Interviewer: The target is antibiotic biosynthesis monooxygenase: MILEIATFDIKEQSQTAFIDAFQEAKLVVSKSKGFIGLEFQHCIEIPTKFVVLIQWETLEDHTIGFRESPLFTQWRAILSPHFQNPPIAEHFEIIDSL

The starting minibinder is: GPIKLSIYKLKGSTVYVFEVAEGYDAEKYFEEISDYFIKKYGLKLDSESEKDDFLEIFYNSDEYDVYFYLNKKASRFAIALLDKEKVKKLQ

Modelled complex:
């Protein structure tokens, strides 16, 4: 299991529109092989900052399976119009937990 | 035909996804179809970036924000047409 953390920098005037667009985008990514679940987070301190945490069965399910599929093309087209800057996506494996 | 078009209607926007059949030039179709949208809506370039075989281009006019996306490796591209007034009403 791999955690993707994608950080979004959203246009000042697009925050509500981005949240609404995400309601469709989450359905798109959920169809991808290896998708487990997601959480969508809004930064309290920085109103234009959002984070999505996506759990994948494998790294390749995200970086190859999703990213090279028509689903990713749709995902980008739904969300990217609201971006102020390109998102940063990083992947994490569990080292320790309680 | 050589292109499969899927259309998604959202609140305040329409998303067009183009999948180009093997053996056809996806970049050429992207250029032709994007030029059509640019002329039809009187769009002006805002920004352009390219990374990891992805090309992203943002255009606008007084009425529209338009996002162009090309995946060179997968022979797919997309256009998102956003009506600025309808998007404002979501705020």
């Amino acid at each position: 299991m791999i955690l993707e953390i994608a950080t979004f920098d959203i246009k000042e005037q697009s925050q509500t529109a981005f949240i609404d667009a995400f309601q469709e985008a989450k359905l798109v990514v959920s169809k991808s092989k290896g998708f487990i679940g997601l959480e969508f987070q809004h930064c309290i301190e920085i109103p234009t900052k959002f984070v999505v945490l996506i759990q994948w069965e494998t790294l390749e399910d995200h970086t190859i399976g999703f990213r090279e599929s028509p689903l990713f093309t749709q995902w980008r087209a739904i969300l990217s119009p609201h971006f102020q800057n390109p998102p940063i996506a990083e992947h994490f494996e569990i080292i320790d937990s309680l | 035909g050589p292109i499969k078009l899927s259309i998604y209607k959202l609140k305040g926007s329409t998303v067009y996804v183009f999948e180009v059949a093997e053996g056809y030039d996806a970049e050429k179709y992207f250029e032709e179809i994007s030029d059509y949208f640019i002329k039809k809506y009187g769009l002006k370039l805002d920004s352009e970036s390219e990374k990891d075989d992805f090309l992203e281009i943002f255009y606008n006019s007084d009425e529209y924000d338009v996002y162009f996306y090309l995946n060179k490796k997968a022979s797919r591209f997309a256009i998102a047409l956003l009506d600025k007034e309808k998007v404002k009403k979501l705020q």

The structures and binding effects discussed here, however plausible, are computed rather than measured.

Up, down or flat: how does E31K+F54I affect predicted binding?

Designer: Sharply down. Binder Glu31 has no steady target contact, while Phe54, on strand 4, rests against target Arg67 and Phe72. Losing that aromatic ring is the likelier cause, but the changes come together and the mutant has no reliable pose.

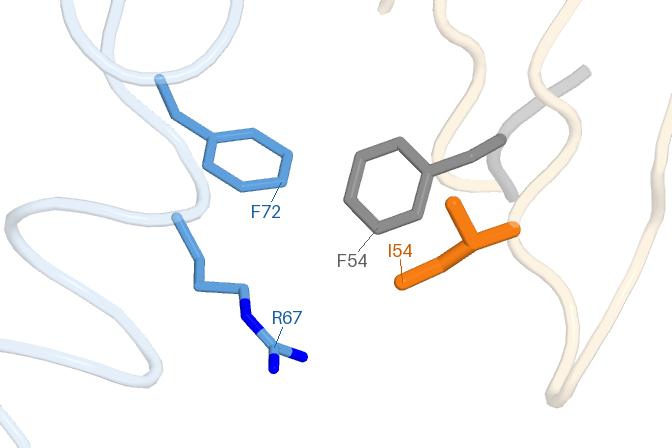
F54I beside target Arg67 and Phe72, with the old side chain gray, the new one orange and target residues blue. Only one of the repeated predictions is pictured each time, with dashes for its possible hydrogen bonds; the text goes by what most predictions agree on, which may be fewer bonds.

Interviewer: Is L90Q enhancing, neutral or detrimental for affinity?

Designer: Strongly detrimental, as modelled. Leu90, on the binder's second helix, covers target Ala17. The mutant cannot be placed with confidence; a polar amide probably suits that small hydrophobic patch poorly.

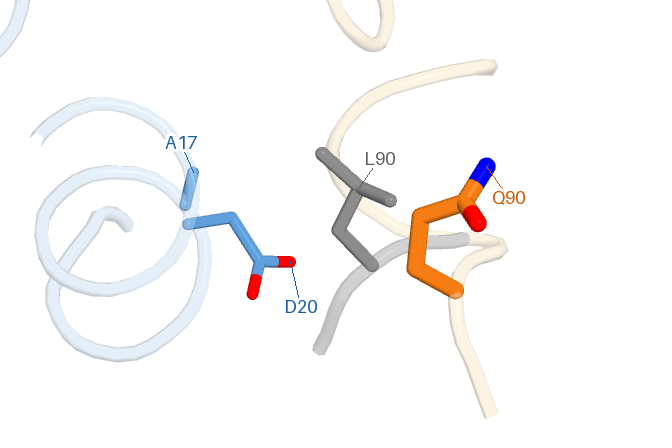
L90Q laid onto the earlier pose, near target Ala17 and Asp20.

Interviewer: Does K51T improve binding, or is it a liability?

Designer: Neither; it's predicted to be neutral. Neither side chain at this strand 3 position holds a target contact. Binder Glu19 leaves target Pro70 at no evident cost.

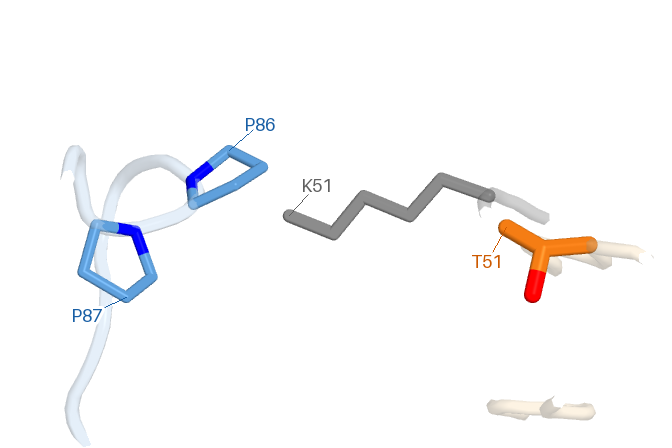
K51T with target Pro86 and Pro87.

Interviewer: Would K51Y+L82F compromise the binder's hold?

Designer: Yes, the predicted hold is far weaker, and no dependable pose emerges. Binder Leu82, on strand 6, lies against target Pro81, where a larger ring may not fit, though K51Y could share the blame.

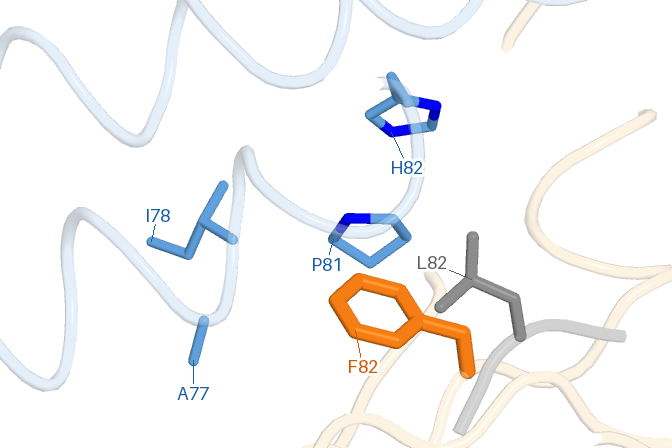
L82F among target Ala77, Ile78, Pro81 and His82.

Interviewer: Up, down or flat for A78S?

Designer: Down, by prediction, so the start remains the working design. Binder Ala78, on strand 6, just grazes target Thr73 and Ala77. A hydroxyl may be costly to bury there, but the mutant's placement is too uncertain to tell.

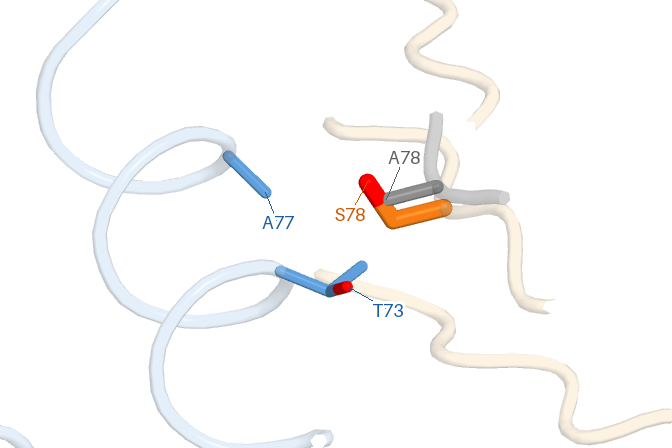
A78S near target Thr73 and Ala77.

Interviewer: How would you classify G12T?

Designer: Strongly enhancing in the prediction, and it becomes the working design. The binder's loop glycine has no steady contact, whereas threonine brushes target Ala17 and His82. Binder Asp65 gains a salt bridge to target Lys11, and binder Tyr67 and Leu82 reach target Arg76 and His82 respectively, though binder Phe58 leaves target Pro81. Threonine's light touch hardly explains so much; replacing a flexible glycine may steady the loop.

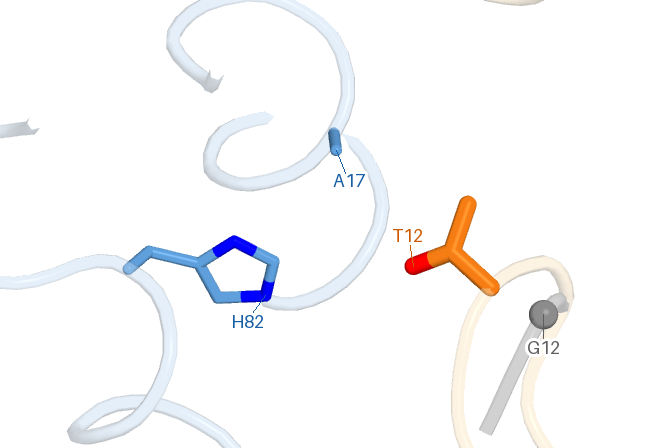
G12T beside target Ala17 and His82.

Interviewer: Is Y8T+Y69G an improvement or a liability?

Designer: It improves predicted binding, and both changes are kept. On binder strand 1, Tyr8 leans on target Gln74; Thr8 hydrogen-bonds to it and also meets target Glu24. On strand 5, Gly69 gives up the tyrosine's contacts with target Thr73 and Arg76, which gain binder Arg76 and Phe54 respectively as neighbours. The new bond or the freed space could be responsible.

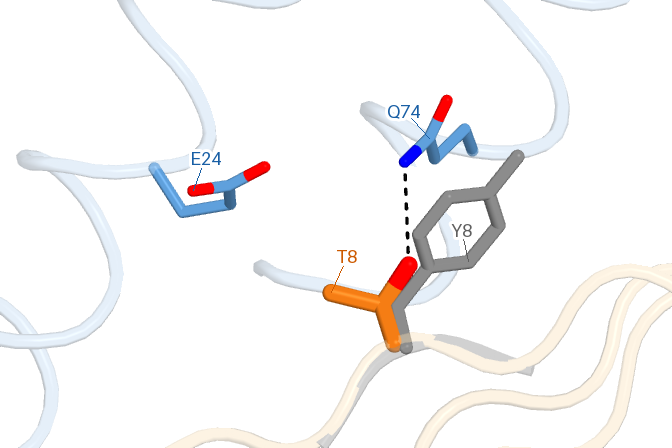
Y8T with target Glu24 and Gln74.

Interviewer: Would K11N loosen the hold?

Designer: Unlikely; the computed hold stays about the same, and lysine is retained. Binder Lys11, in a loop, forms a salt bridge with target Asp20. Asparagine offers a hydrogen bond instead, apparently an adequate substitute.

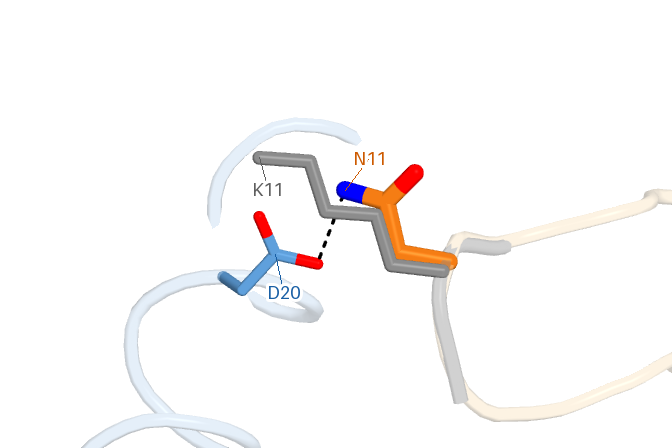
K11N beside target Asp20.

Interviewer: Which way does F58M move binding?

Designer: The prediction is flat, so phenylalanine stays. Binder Phe58, on strand 4, sits against target Ser80, while methionine only skims Ser80 and Pro81. The ring seems to contribute little.

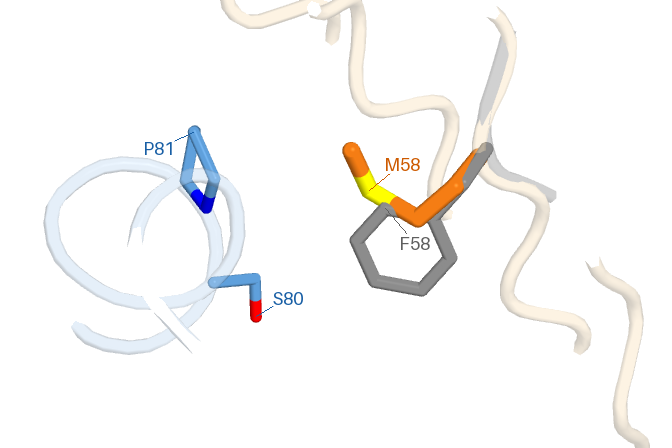
F58M near target Ser80 and Pro81.

Interviewer: Is V15L+A80D enhancing, neutral or detrimental?

Designer: Severely detrimental to modelled affinity. Binder Val15, on strand 2, covers target Ala77 and Ile78, and binder Ala80, on strand 6, meets target Ala77 and Pro81. In the mutant the binder shifts: Asp80 pairs with target Lys31 and hydrogen-bonds to target Gln74, Leu15 scarcely reaches that lysine, and binder Thr8 and Glu19 lose their contacts. A charge and extra bulk probably suit this hydrophobic patch badly, despite the new salt bridge.

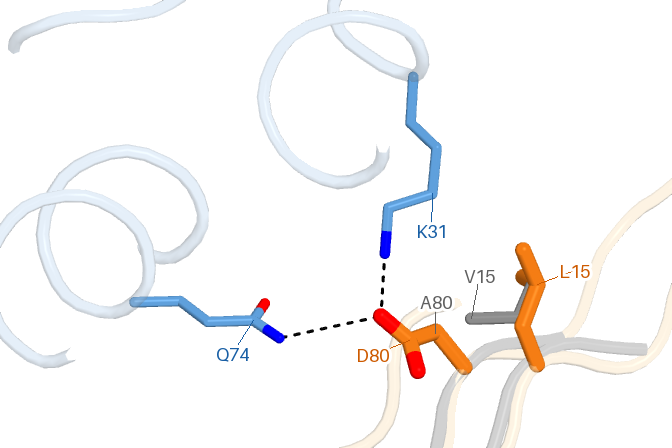
V15L+A80D with target Lys31 and Gln74, the old binder laid onto the mutant's pose.

Interviewer: Does R76S help or hurt?

Designer: It improves predicted binding and joins the working design. Binder Arg76, on strand 6, hydrogen-bonds to the backbone of target Glu68 and Ser69 and lies along Ser69, Pro70 and Thr73. Serine still touches the last two and hydrogen-bonds to Thr73. Binder Glu56 and Asn71 gain hydrogen bonds to target Ser80 and the Arg67 backbone respectively, and binder Tyr67 regains target Arg76, although packing on target Pro81 thins. The smaller residue may let the sheet settle more favorably.

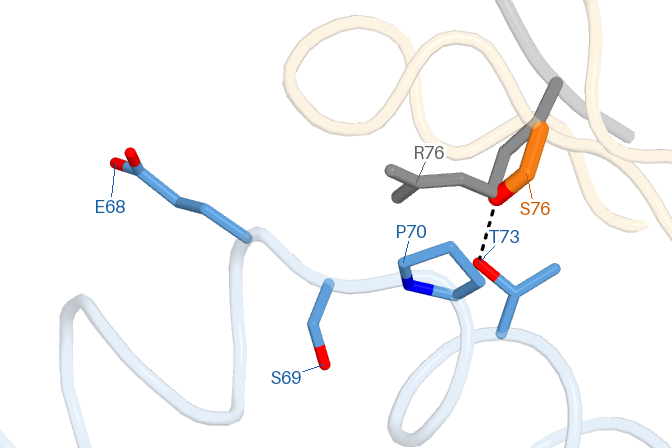
R76S with target Glu68, Ser69, Pro70 and Thr73.

Interviewer: Would K73G+A74G compromise the hold?

Designer: Probably not; the modelled hold is similar, and the pair is set aside. In this binder loop, Lys73 forms a salt bridge with target Glu68, and Ala74 touches target Ser69 and Pro70. The glycines merely graze Glu68. A new bond from the binder's Lys51 backbone to target Arg67 may compensate.

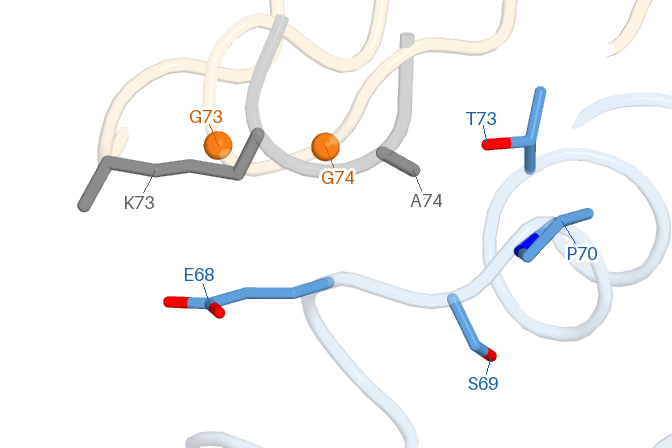
K73G+A74G near target Glu68, Ser69, Pro70 and Thr73.

Interviewer: Up, down or flat for N71Q?

Designer: Flat, as computed, so asparagine stays. Binder Asn71, on strand 5, hydrogen-bonds to target Thr73 and the backbone of Arg67 and Ser69. The longer glutamine keeps only the Arg67 bond and leans on target Glu68, suggesting that the full network is dispensable.

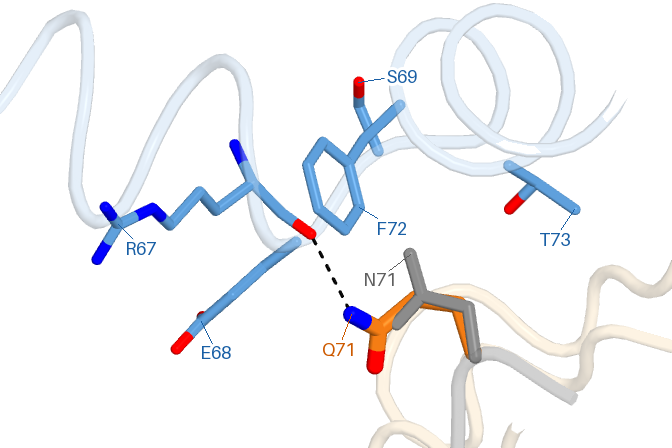
N71Q among target Arg67, Glu68, Ser69, Phe72 and Thr73.

Interviewer: How would you classify E31K alone?

Designer: Neutral in the prediction, and not kept. Neither residue engages the target from the binder's first helix. That points toward F54I as the trouble in the earlier pair, although the working design has since changed.

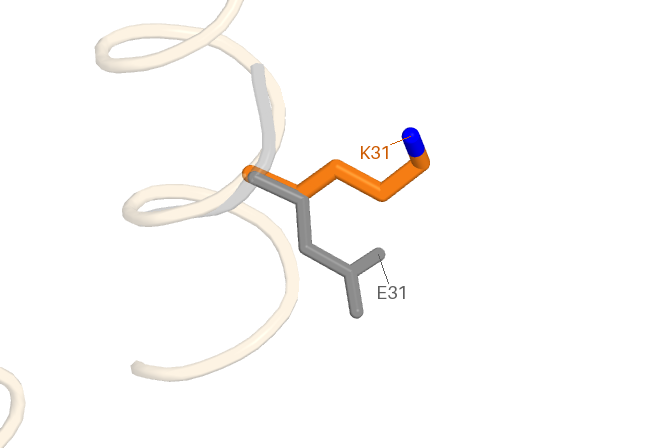
E31K, with no target residue close enough to draw.

Interviewer: Does T12S+S76T improve binding, or is it a liability?

Designer: Neither; predicted binding is level and the working design stands. Binder Ser12 still brushes target Ala17 but not His82. Binder Thr76 stays against target Pro70 and Thr73 without the hydrogen bond. Small hydroxyl-bearing residues seem acceptable at both sites.

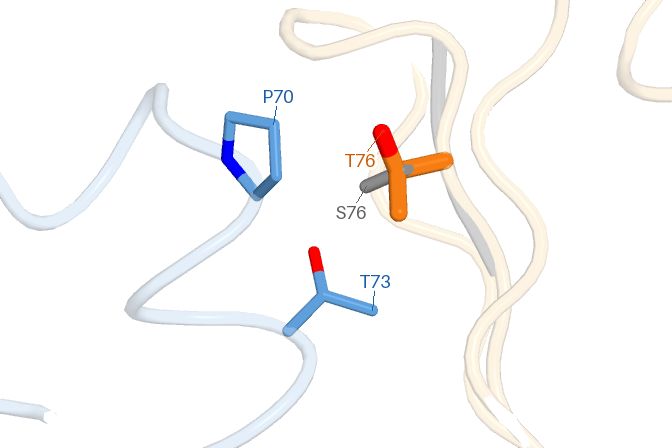
S76T beside target Pro70 and Thr73.

Interviewer: Would V15A+A80F weaken the hold?

Designer: Yes, it is expected to. Binder Ala15 loses valine's contacts with target Ala77 and Ile78. Binder Phe80 spreads over both and Pro81, where alanine meets only Ala77, but binder Leu82 loses that proline. Bulk added on one strand apparently cannot replace bulk removed from another, though either change could be at fault.

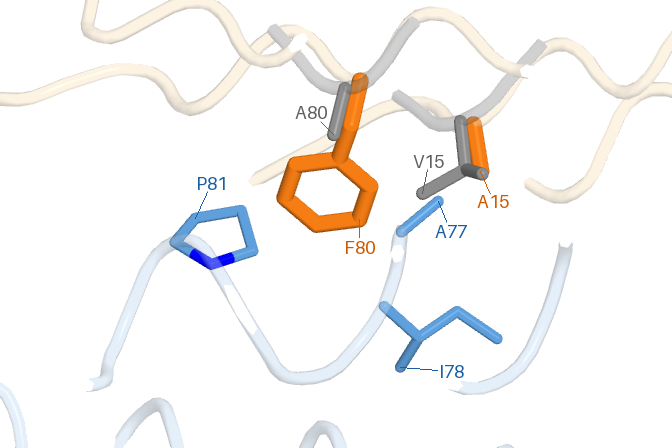
V15A+A80F with target Ala77, Ile78 and Pro81.

Interviewer: Which way does binding go with T12Y+S76N?

Designer: Down, by prediction. Binder Tyr12 makes fuller contact than threonine, hydrogen-bonding to target His82 and the Ala17 backbone, and binder Asn76 preserves serine's contacts. Yet binder Asp65, Asn71 and Ala80 each lose a contact. The larger side chains may disturb the fit elsewhere.

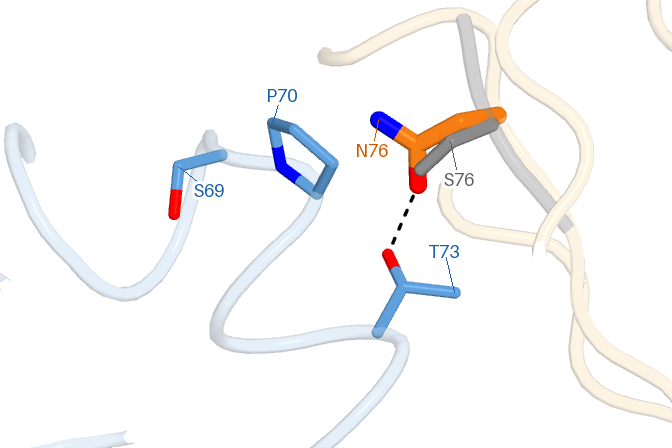
S76N near target Ser69, Pro70 and Thr73.

Interviewer: Is L10I enhancing, neutral or detrimental?

Designer: Neutral, as modelled, so leucine stays. From this binder loop, both isomers rest on target Ala21 and Glu24, so the branching seems unimportant. Binder Asp65 loses its salt bridge without apparent penalty.

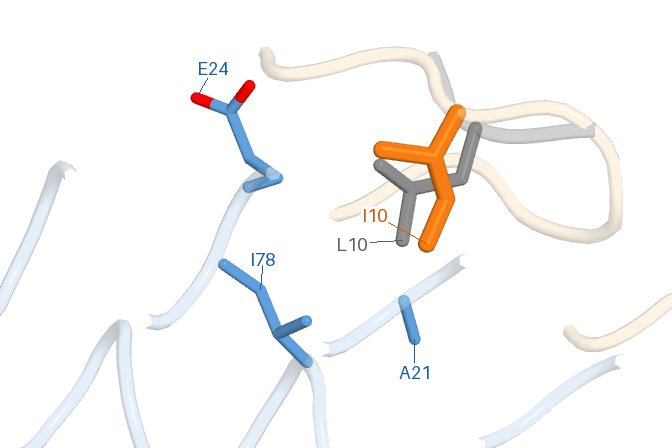
L10I with target Ala21, Glu24 and Ile78.

Interviewer: Which design ranks best overall?

Designer: The one carrying Y8T+G12T+Y69G+R76S, predicted to bind far better than the start, with a confidently modelled interface: GPIKLSITKLKTSTVYVFEVAEGYDAEKYFEEISDYFIKKYGLKLDSESEKDDFLEIFYNSDEYDVYFGLNKKASSFAIALLDKEKVKKLQ

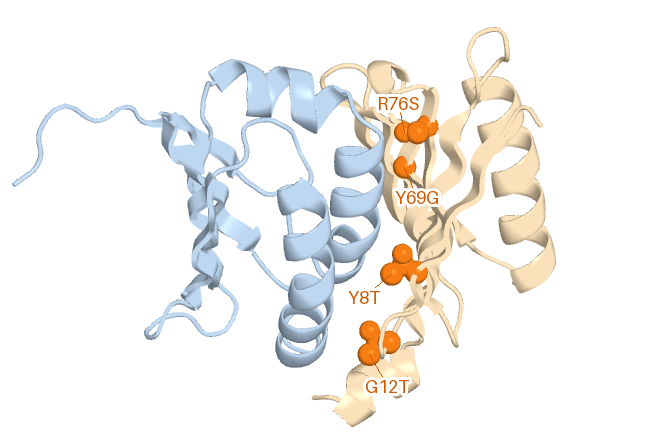
The final complex, with the target pale blue, the binder pale orange and side chains that differ from the start as orange spheres.

Interviewer: What does this target want from a binder?

Designer: The predictions favor closely fitted hydrophobic groups against its helices: binder Val15 and Ala80 around target Ala77, binder Leu82 on target Pro81 and His82, binder Leu90 on target Ala17, and probably an aromatic at binder position 54 beside target Phe72. They also favor small hydroxyl-bearing residues at binder positions 12 and 76, and Thr8 together with Gly69. Binder Glu56 and Tyr67 engage target Arg76 and Ser80, though no mutant tests them.

The salt bridges from binder Lys11, Asp65 and Lys73 look negotiable. The predictions argue against polar replacements for binder Ala78 and Leu90 and, on the weaker evidence of paired changes, against charge or extra bulk facing target Ala77 through Pro81.